The starting design is a 63-residue minibinder that lays one strand and one helix against an NAD(P)-binding protein from Aspergillus.

Target sequence: MSSPTIYLITGASRGIGLSLTQTLLLRPNTIVIATMRNPITNSLYTNPPPTSPTSTFILLPLDIQSTTSITNAIETLKSTHHITHIDTVISNAGYYNDATHRVDNIPLDTVQLHFDVNTLGVIRLFQGVYDMLKKSTKPVFVTVSSFLGSIGGLEEEFFPGAAYGVSKAAGNWVTRKMHVENEGMVCFMVHPG

Starting design: LAKYFVYVEFKDKDMTFKDFADVIAKALDLFIEGVTPEEFKEKAYEEAGGYEIEIRVYDPDAN

Here is the predicted structure of the unmutated complex.
């Protein structure tokens, strides 16, 4: 019996995060730690996803805006679930709420909020899971990003979303820097389109 | 594959969340298997099943 492969997914309440959770739980010998801000109000709390008989679904609160929330999630994994390493972290939690403003008129508190979630949130998450990732033999950190954060692609499609775009561009830079700084750890980006 | 920075962009707007999840899950398997960049691209394109994706692999030693 090999040890299970352990995944942690942020933003697992819907969309890509939920689909990844569902897909990975169908694999044998797998632990999926699905996280979201308020799991008790999510349908996964009462209706856990179909799960392979040799696999485990763990549902935890985790708010990437809060270092304390991340620290508490890690402590729960250690103390309640006896998990001491994580093989793959999928940073999917994000915030998008400005499709209409241009750079010349975007409210700066909106820019700050997107930055706090989409850039600082990635950093907070990485800092919180770092020790557990380093204990994996093949650690992976995945950032779910967006084409709207691509600097090279700006001319290809007009789309206002400047607050989101800036925050994702910064997050993309950070993800590449994490990879460069951590030999033996794979950090990569996925743009869902 | 571990020393390379990998970027996967899904170009096809018809993909469902499950389609994205399937390709991402395959990509994660390929990192664990330790495939070459060429093998990664080939197998990830096969998993995309005819949807258009773009894969960029950056060699840190080349730049």
């Amino acid at each position: 019996m090999s040890s299970p492969t352990i995944y942690l997914i942020t933003g697992a309440s819907r969309g890509i995060g939920l689909s990844l959770t569902q897909t990975l739980l169908l694999r044998p010998n797998t632990i999926v730690i699905a996280t979201m801000r308020n799991p008790i109000t999510n349908s996964l709390y009462t209706n856990p996803p179909p799960t392979s008989p040799t696999s485990t679904f763990i549902l935890l609160p985790l708010d990437i805006q809060s270092t304390t929330s991340i620290t508490n999630a890690i402590e729960t994994l250690k103390s309640t679930h006896h998990i001491t390493h994580i093989d793959t972290v999928i940073s999917n939690a994000g915030y998008y709420n400005d499709a209409t403003h241009r750079v010349d008129n975007i409210p700066l508190d909106t820019v700050q909020l997107h930055f706090d979630v989409n850039t600082l949130g990635v950093i907070r998450l990485f800092q919180g899971v770092y020790d557990m990732l380093k204990k994996s033999t093949k650690p992976v950190f995945v950032t779910v990003s967006s084409f709207l954060g691509s600097i090279g692609g700006l001319e290809e499609e007009f789309f206002p979303g400047a607050a989101y775009g800036v925050s994702k561009a910064a997050g993309n830079w950070v993800t590449r820097k994490m990879h460069v700084e951590n030999e033996g750890m794979v950090c990569f980006m996925v743009h869902p389109g | 594959l571990a020393k390379y920075f990998v970027y996967v962009e899904f170009k096809d707007k018809d993909m469902t969340f499950k389609d994205f999840a399937d390709v991402i899950a395959k990509a994660l398997d390929l990192f664990i298997e330790g495939v070459t960049p060429e093998e990664f691209k080939e197998k990830a394109y096969e998993e995309a099943g005819g949807y258009e994706i773009e894969i960029r692999v950056y060699d840190p030693d080349a730049n």

The binder's first strand pairs with a target strand, through backbone hydrogen bonds from V6, V8 and F10 to the target's M189 and H191. Its first helix runs along the target helix bearing I16 and L20, then reaches the target's strand residues T88, V186 and F188. All structures here are computed, and every effect on binding is a model's judgment of the interface, not a measurement.

The first variant is F5L+F31H. Binder F5 lies among the target's T175, R176, H179, C187, F188 and M189, while F31 rests on target V186 and F188. The pair is predicted to bind worse, and the model cannot place the binder reliably. Lost nonpolar contact at either site could be responsible.

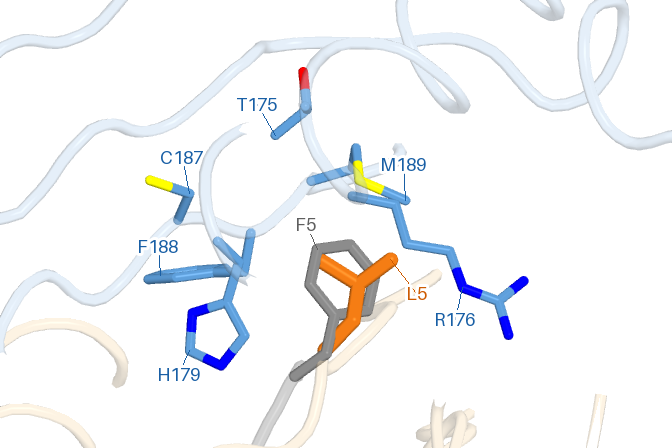
F5L beside target T175, R176, H179 and C187 to M189, with the old side chain gray, the new one orange and target residues blue. In every panel, a dashed line is a polar contact in that particular model; the text goes by what most predictions agree on, which may be fewer bonds.

In D22Q+D29E, binder D22 only grazes target T23, whereas D29 forms a salt bridge with target R27. This variant is less likely to bind, by the model, and its placement is uncertain. The longer glutamate may fit the salt bridge poorly, though the two edits cannot be separated.

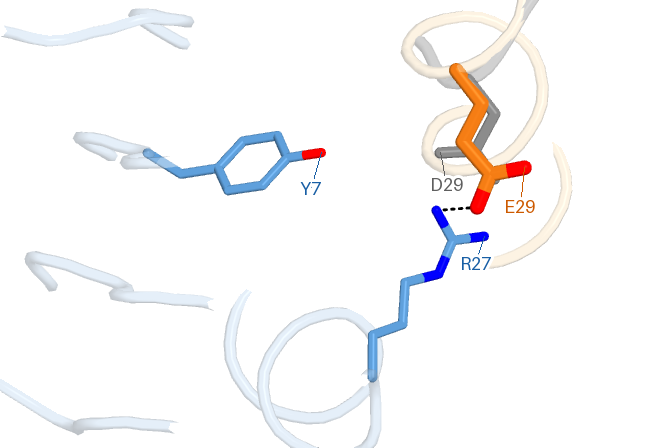
D29E with the target's Y7 and R27.

F5Q puts an amide in place of the ring that sits between the target's H179 helix and M189 strand. It is predicted to be damaging. No dependable bound structure emerges, but a polar side chain probably gains less from burial here.

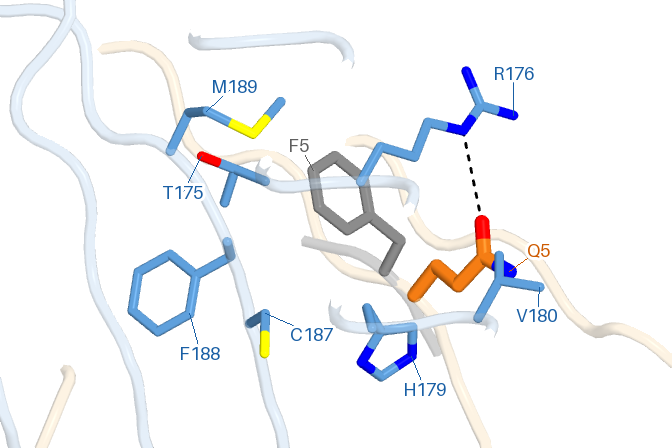
F5Q among target residues including T175, H179 and M189.

F5Y keeps that ring, which touches target T175, H179 and their neighbours, and adds a hydroxyl. The result is a poorer predicted binder with no settled position. The site may lack either room or a partner for the hydroxyl; together with F5Q, this suggests a preference for a plain nonpolar ring.

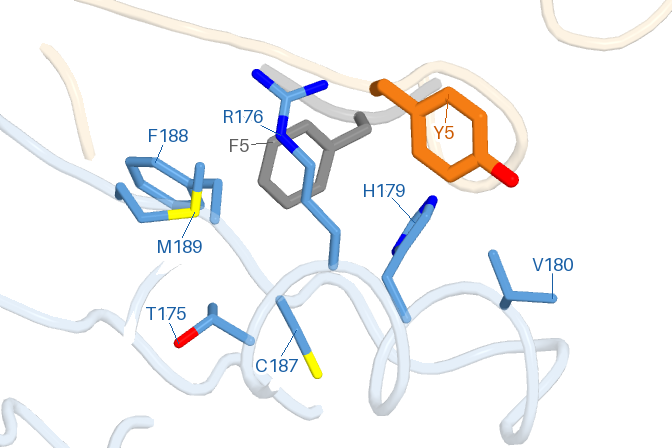
F5Y among target residues including R176, V180 and C187.

Y58Q alters the binder's second strand, where the tyrosine leans on target R176. The variant is predicted to bind worse, and its contacts are too uncertain to read. An aromatic ring offers arginine a broad face that glutamine presumably cannot match. The start remains the working design.

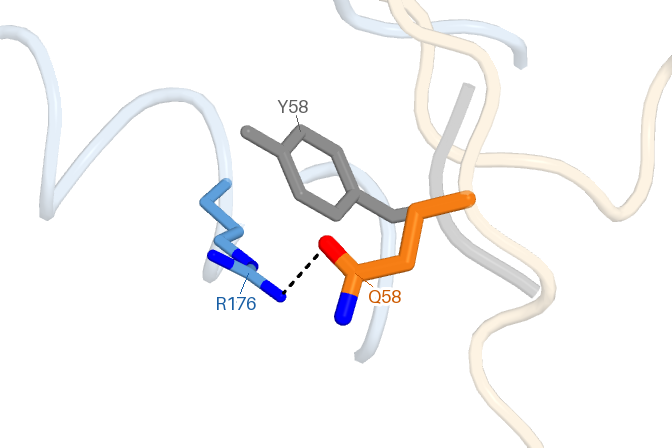
Y58Q next to target R176.

F20M replaces a ring on the binder's helix that touches target I16 and P192. It is a far better predicted binder and becomes the working design. M20 keeps only the P192 contact, but binder I24 now reaches target I16, and binder V6 and V8 meet target F188 as F5 leaves it. A slimmer, flexible side chain may let the surrounding helix and strand settle more closely.

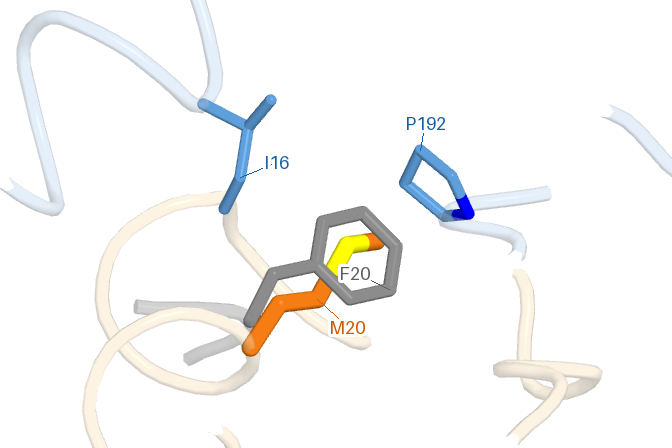
F20M with target I16 and P192.

Next comes F10E+I24F. Binder F10 covers target V190 and P192, and binder I24 touches target I16, L20 and V190. By the model, this variant is far less likely to bind than the working design, and no clear docking is found. Burying a charge and crowding in a ring are both plausible causes.

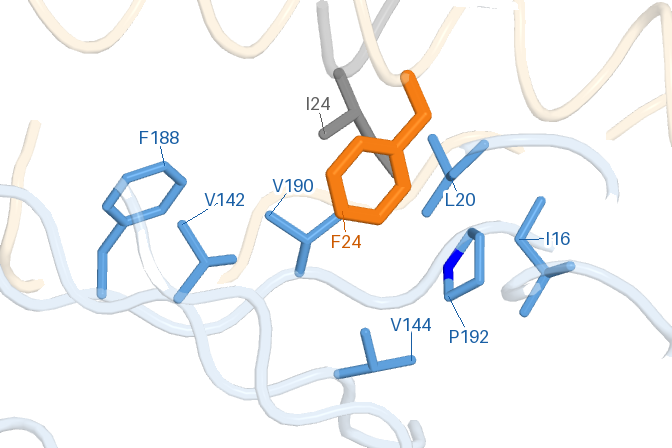
I24F among target residues including I16, L20, F188 and V190.

L28I changes the branching of a binder side chain that now contacts the target's Y7 and T88. It is predicted to be tolerated, without clear gain, and is not kept. I28 meets target T88, V140, V142 and F188, but binder A25 loses its backbone hydrogen bond to target R27, and binder V8 leaves F188. The gains and losses may cancel.

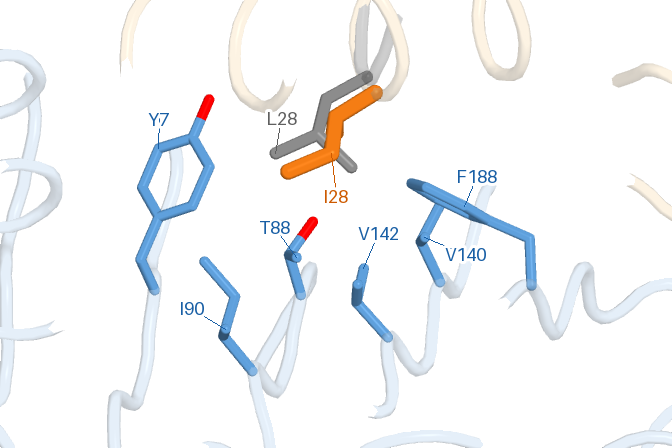
L28I with target Y7, T88, I90, V140, V142 and F188.

F31L trades the ring lying on target V186 and F188 for a smaller aliphatic group. The edit is predicted to be advantageous and joins F20M in the working design. L31 holds both contacts, while neighbouring I32 gains target V140 and gives up a backbone hydrogen bond to target K138. Leucine seems to fit more easily while staying nonpolar, unlike the histidine tried earlier in a pair.

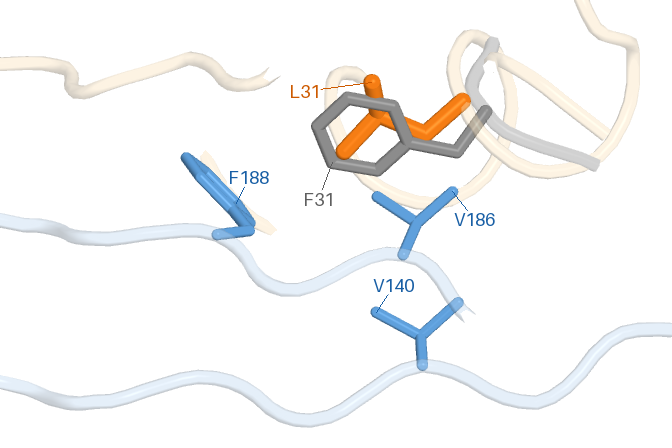
F31L with target V140, V186 and F188.

Y7E+L28I edits both strand and helix. Binder Y7 lies across target M189 and H191, and binder L28 now touches target T88 and F188. The variant is predicted to bind better, and both edits are carried forward. E7 stays against M189 and hydrogen-bonds to H191, I28 adds target V140 and V142, and binder K3 forms a salt bridge with target E183. Since L28I alone made little difference, the new hydrogen bond is a tempting explanation, but that comparison preceded F31L, so the credit belongs to the pair.

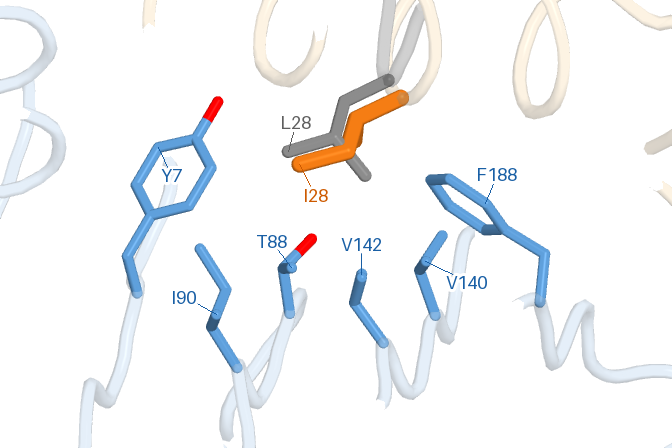
L28I, one edit of the pair, with target residues including T88, V140, V142 and F188.

I24T+A25I shifts bulk along the binder's helix. I24 contacts target I16, L20 and V190, while A25 hardly reaches target L24 and R27. Predicted binding is about the same, so the working design stands. T24 lets go of I16, and I25 spreads over target L20, T23 and L24. Added packing at one position may offset a loss at the other.

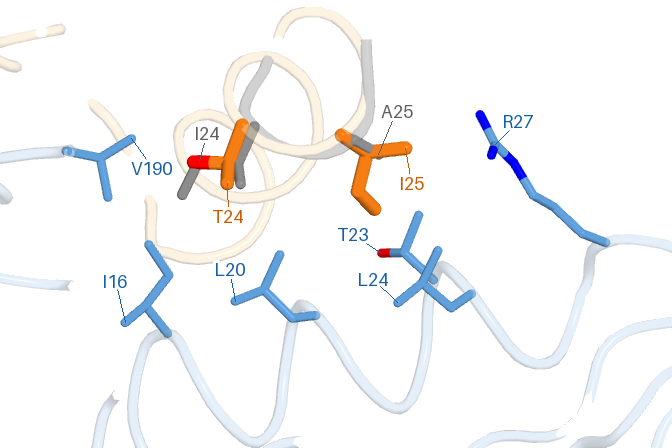
I24T+A25I with target I16, L20, T23, L24, R27 and V190.

E7D shortens the acidic side chain that touches target M189 and hydrogen-bonds to target H191. It is predicted to be tolerated, and E7 stays. Aspartate retains both interactions, which suggests that either length can present a carboxylate to the histidine.

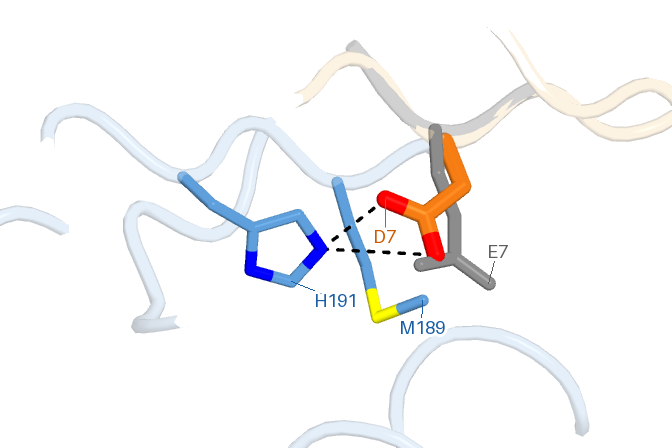
E7D with target M189 and H191.

V8I+A21F enlarges two binder residues. V8 pairs through its backbone with target M189 and H191, and A21 sits against target S19 and L20. This is a poorer predicted binder and is set aside. I8 preserves the strand pairing, but F21 contacts target L20, T23 and L24, and binder I24 loses target I16 and L20. The ring may prop the helices apart, although this variant does not isolate it.

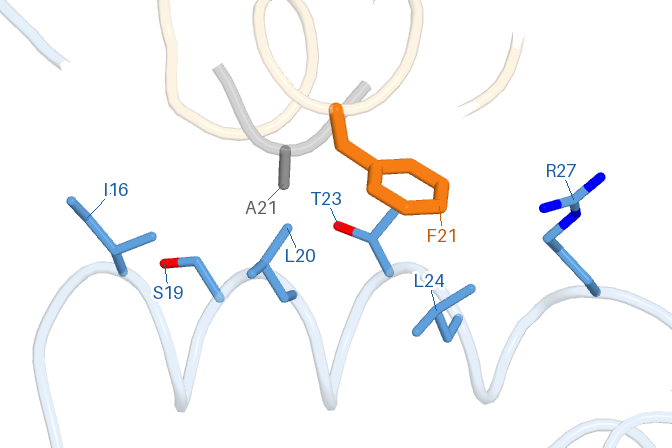
A21F with target I16, S19, L20, T23, L24 and R27.

A21Q changes only that alanine, tucked against target S19 and L20. The variant is predicted to bind far worse. Q21 keeps L20 and even hydrogen-bonds to target T23, yet it leaves S19, and farther away binder I28 and L1 lose target T88 and K138, respectively. As with phenylalanine, a large side chain here may disturb the seating of the helix, at a cost one hydrogen bond does not repay.

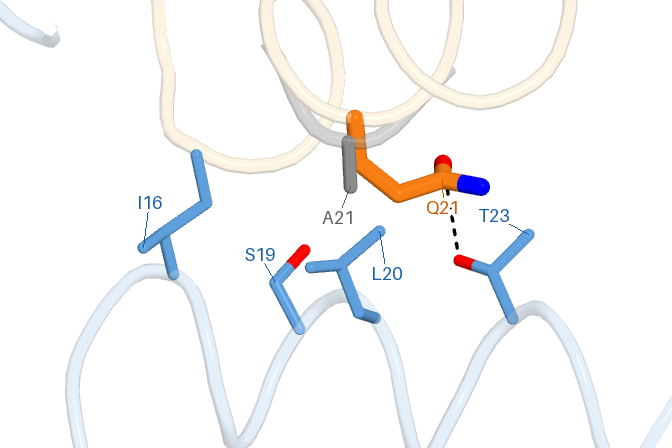
A21Q with target I16, S19, L20 and T23.

V8I+A25I enlarges the valine paired with target M189 and H191 and the alanine that skims target L24 and R27. The variant is about as likely to bind as the working design, by the model, and is not adopted. I8 adds target V190 and I25 adds target L20, T23 and L24, while binder K3 loses its salt bridge. The extra packing brings no evident benefit, but the tolerance of V8I here points to A21F as the likelier liability in the earlier pair.

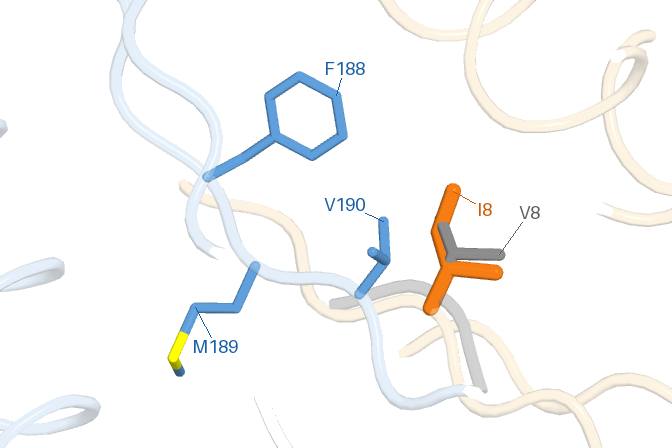
V8I with target F188, M189 and V190.

The best design of the series is F20M+F31L+Y7E+L28I, a far better predicted binder than the start, with a confidently modelled interface.

Final design: LAKYFVEVEFKDKDMTFKDMADVIAKAIDLLIEGVTPEEFKEKAYEEAGGYEIEIRVYDPDAN

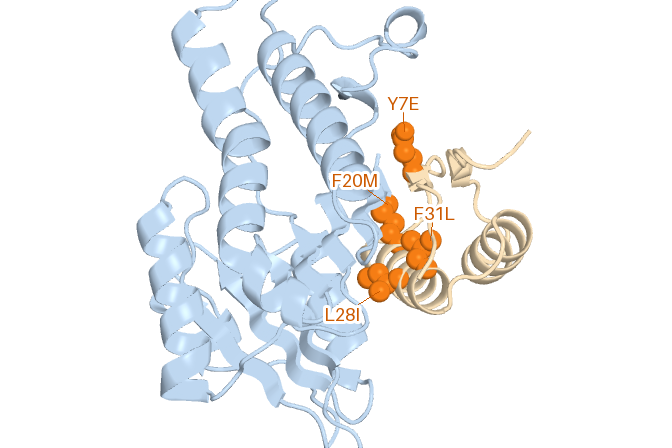
The whole final complex, with the target pale blue, the binder pale orange and side chains that differ from the start as orange spheres.

Against this target, the predictions favor a binder strand that pairs with the target's M189 to H191, beside a helix with a closely fitting nonpolar face. On the binder's strand, they favor phenylalanine at position 5, and the best design keeps F10 over target P192. Either glutamate or aspartate serves at binder position 7, facing target H191. Tyrosine is preferred to glutamine at binder position 58, against target R176.

Along the binder's helix, the predictions favor methionine at 20 and leucine at 31 over phenylalanine, and a small alanine at 21. The best design has isoleucine at 24 and 28 and keeps D29 paired with target R27, while binder positions 8 and 25 accept isoleucine in the combinations that leave A21 intact. The clearest things to avoid are polar groups at 5 and bulk at 21. A charge at 10, a ring at 24 and the edits D22Q and D29E are also suspect, though they were tried only in pairs. Overall, the model appears to reward side chains that let strand and helix seat together more than those that simply add contacts.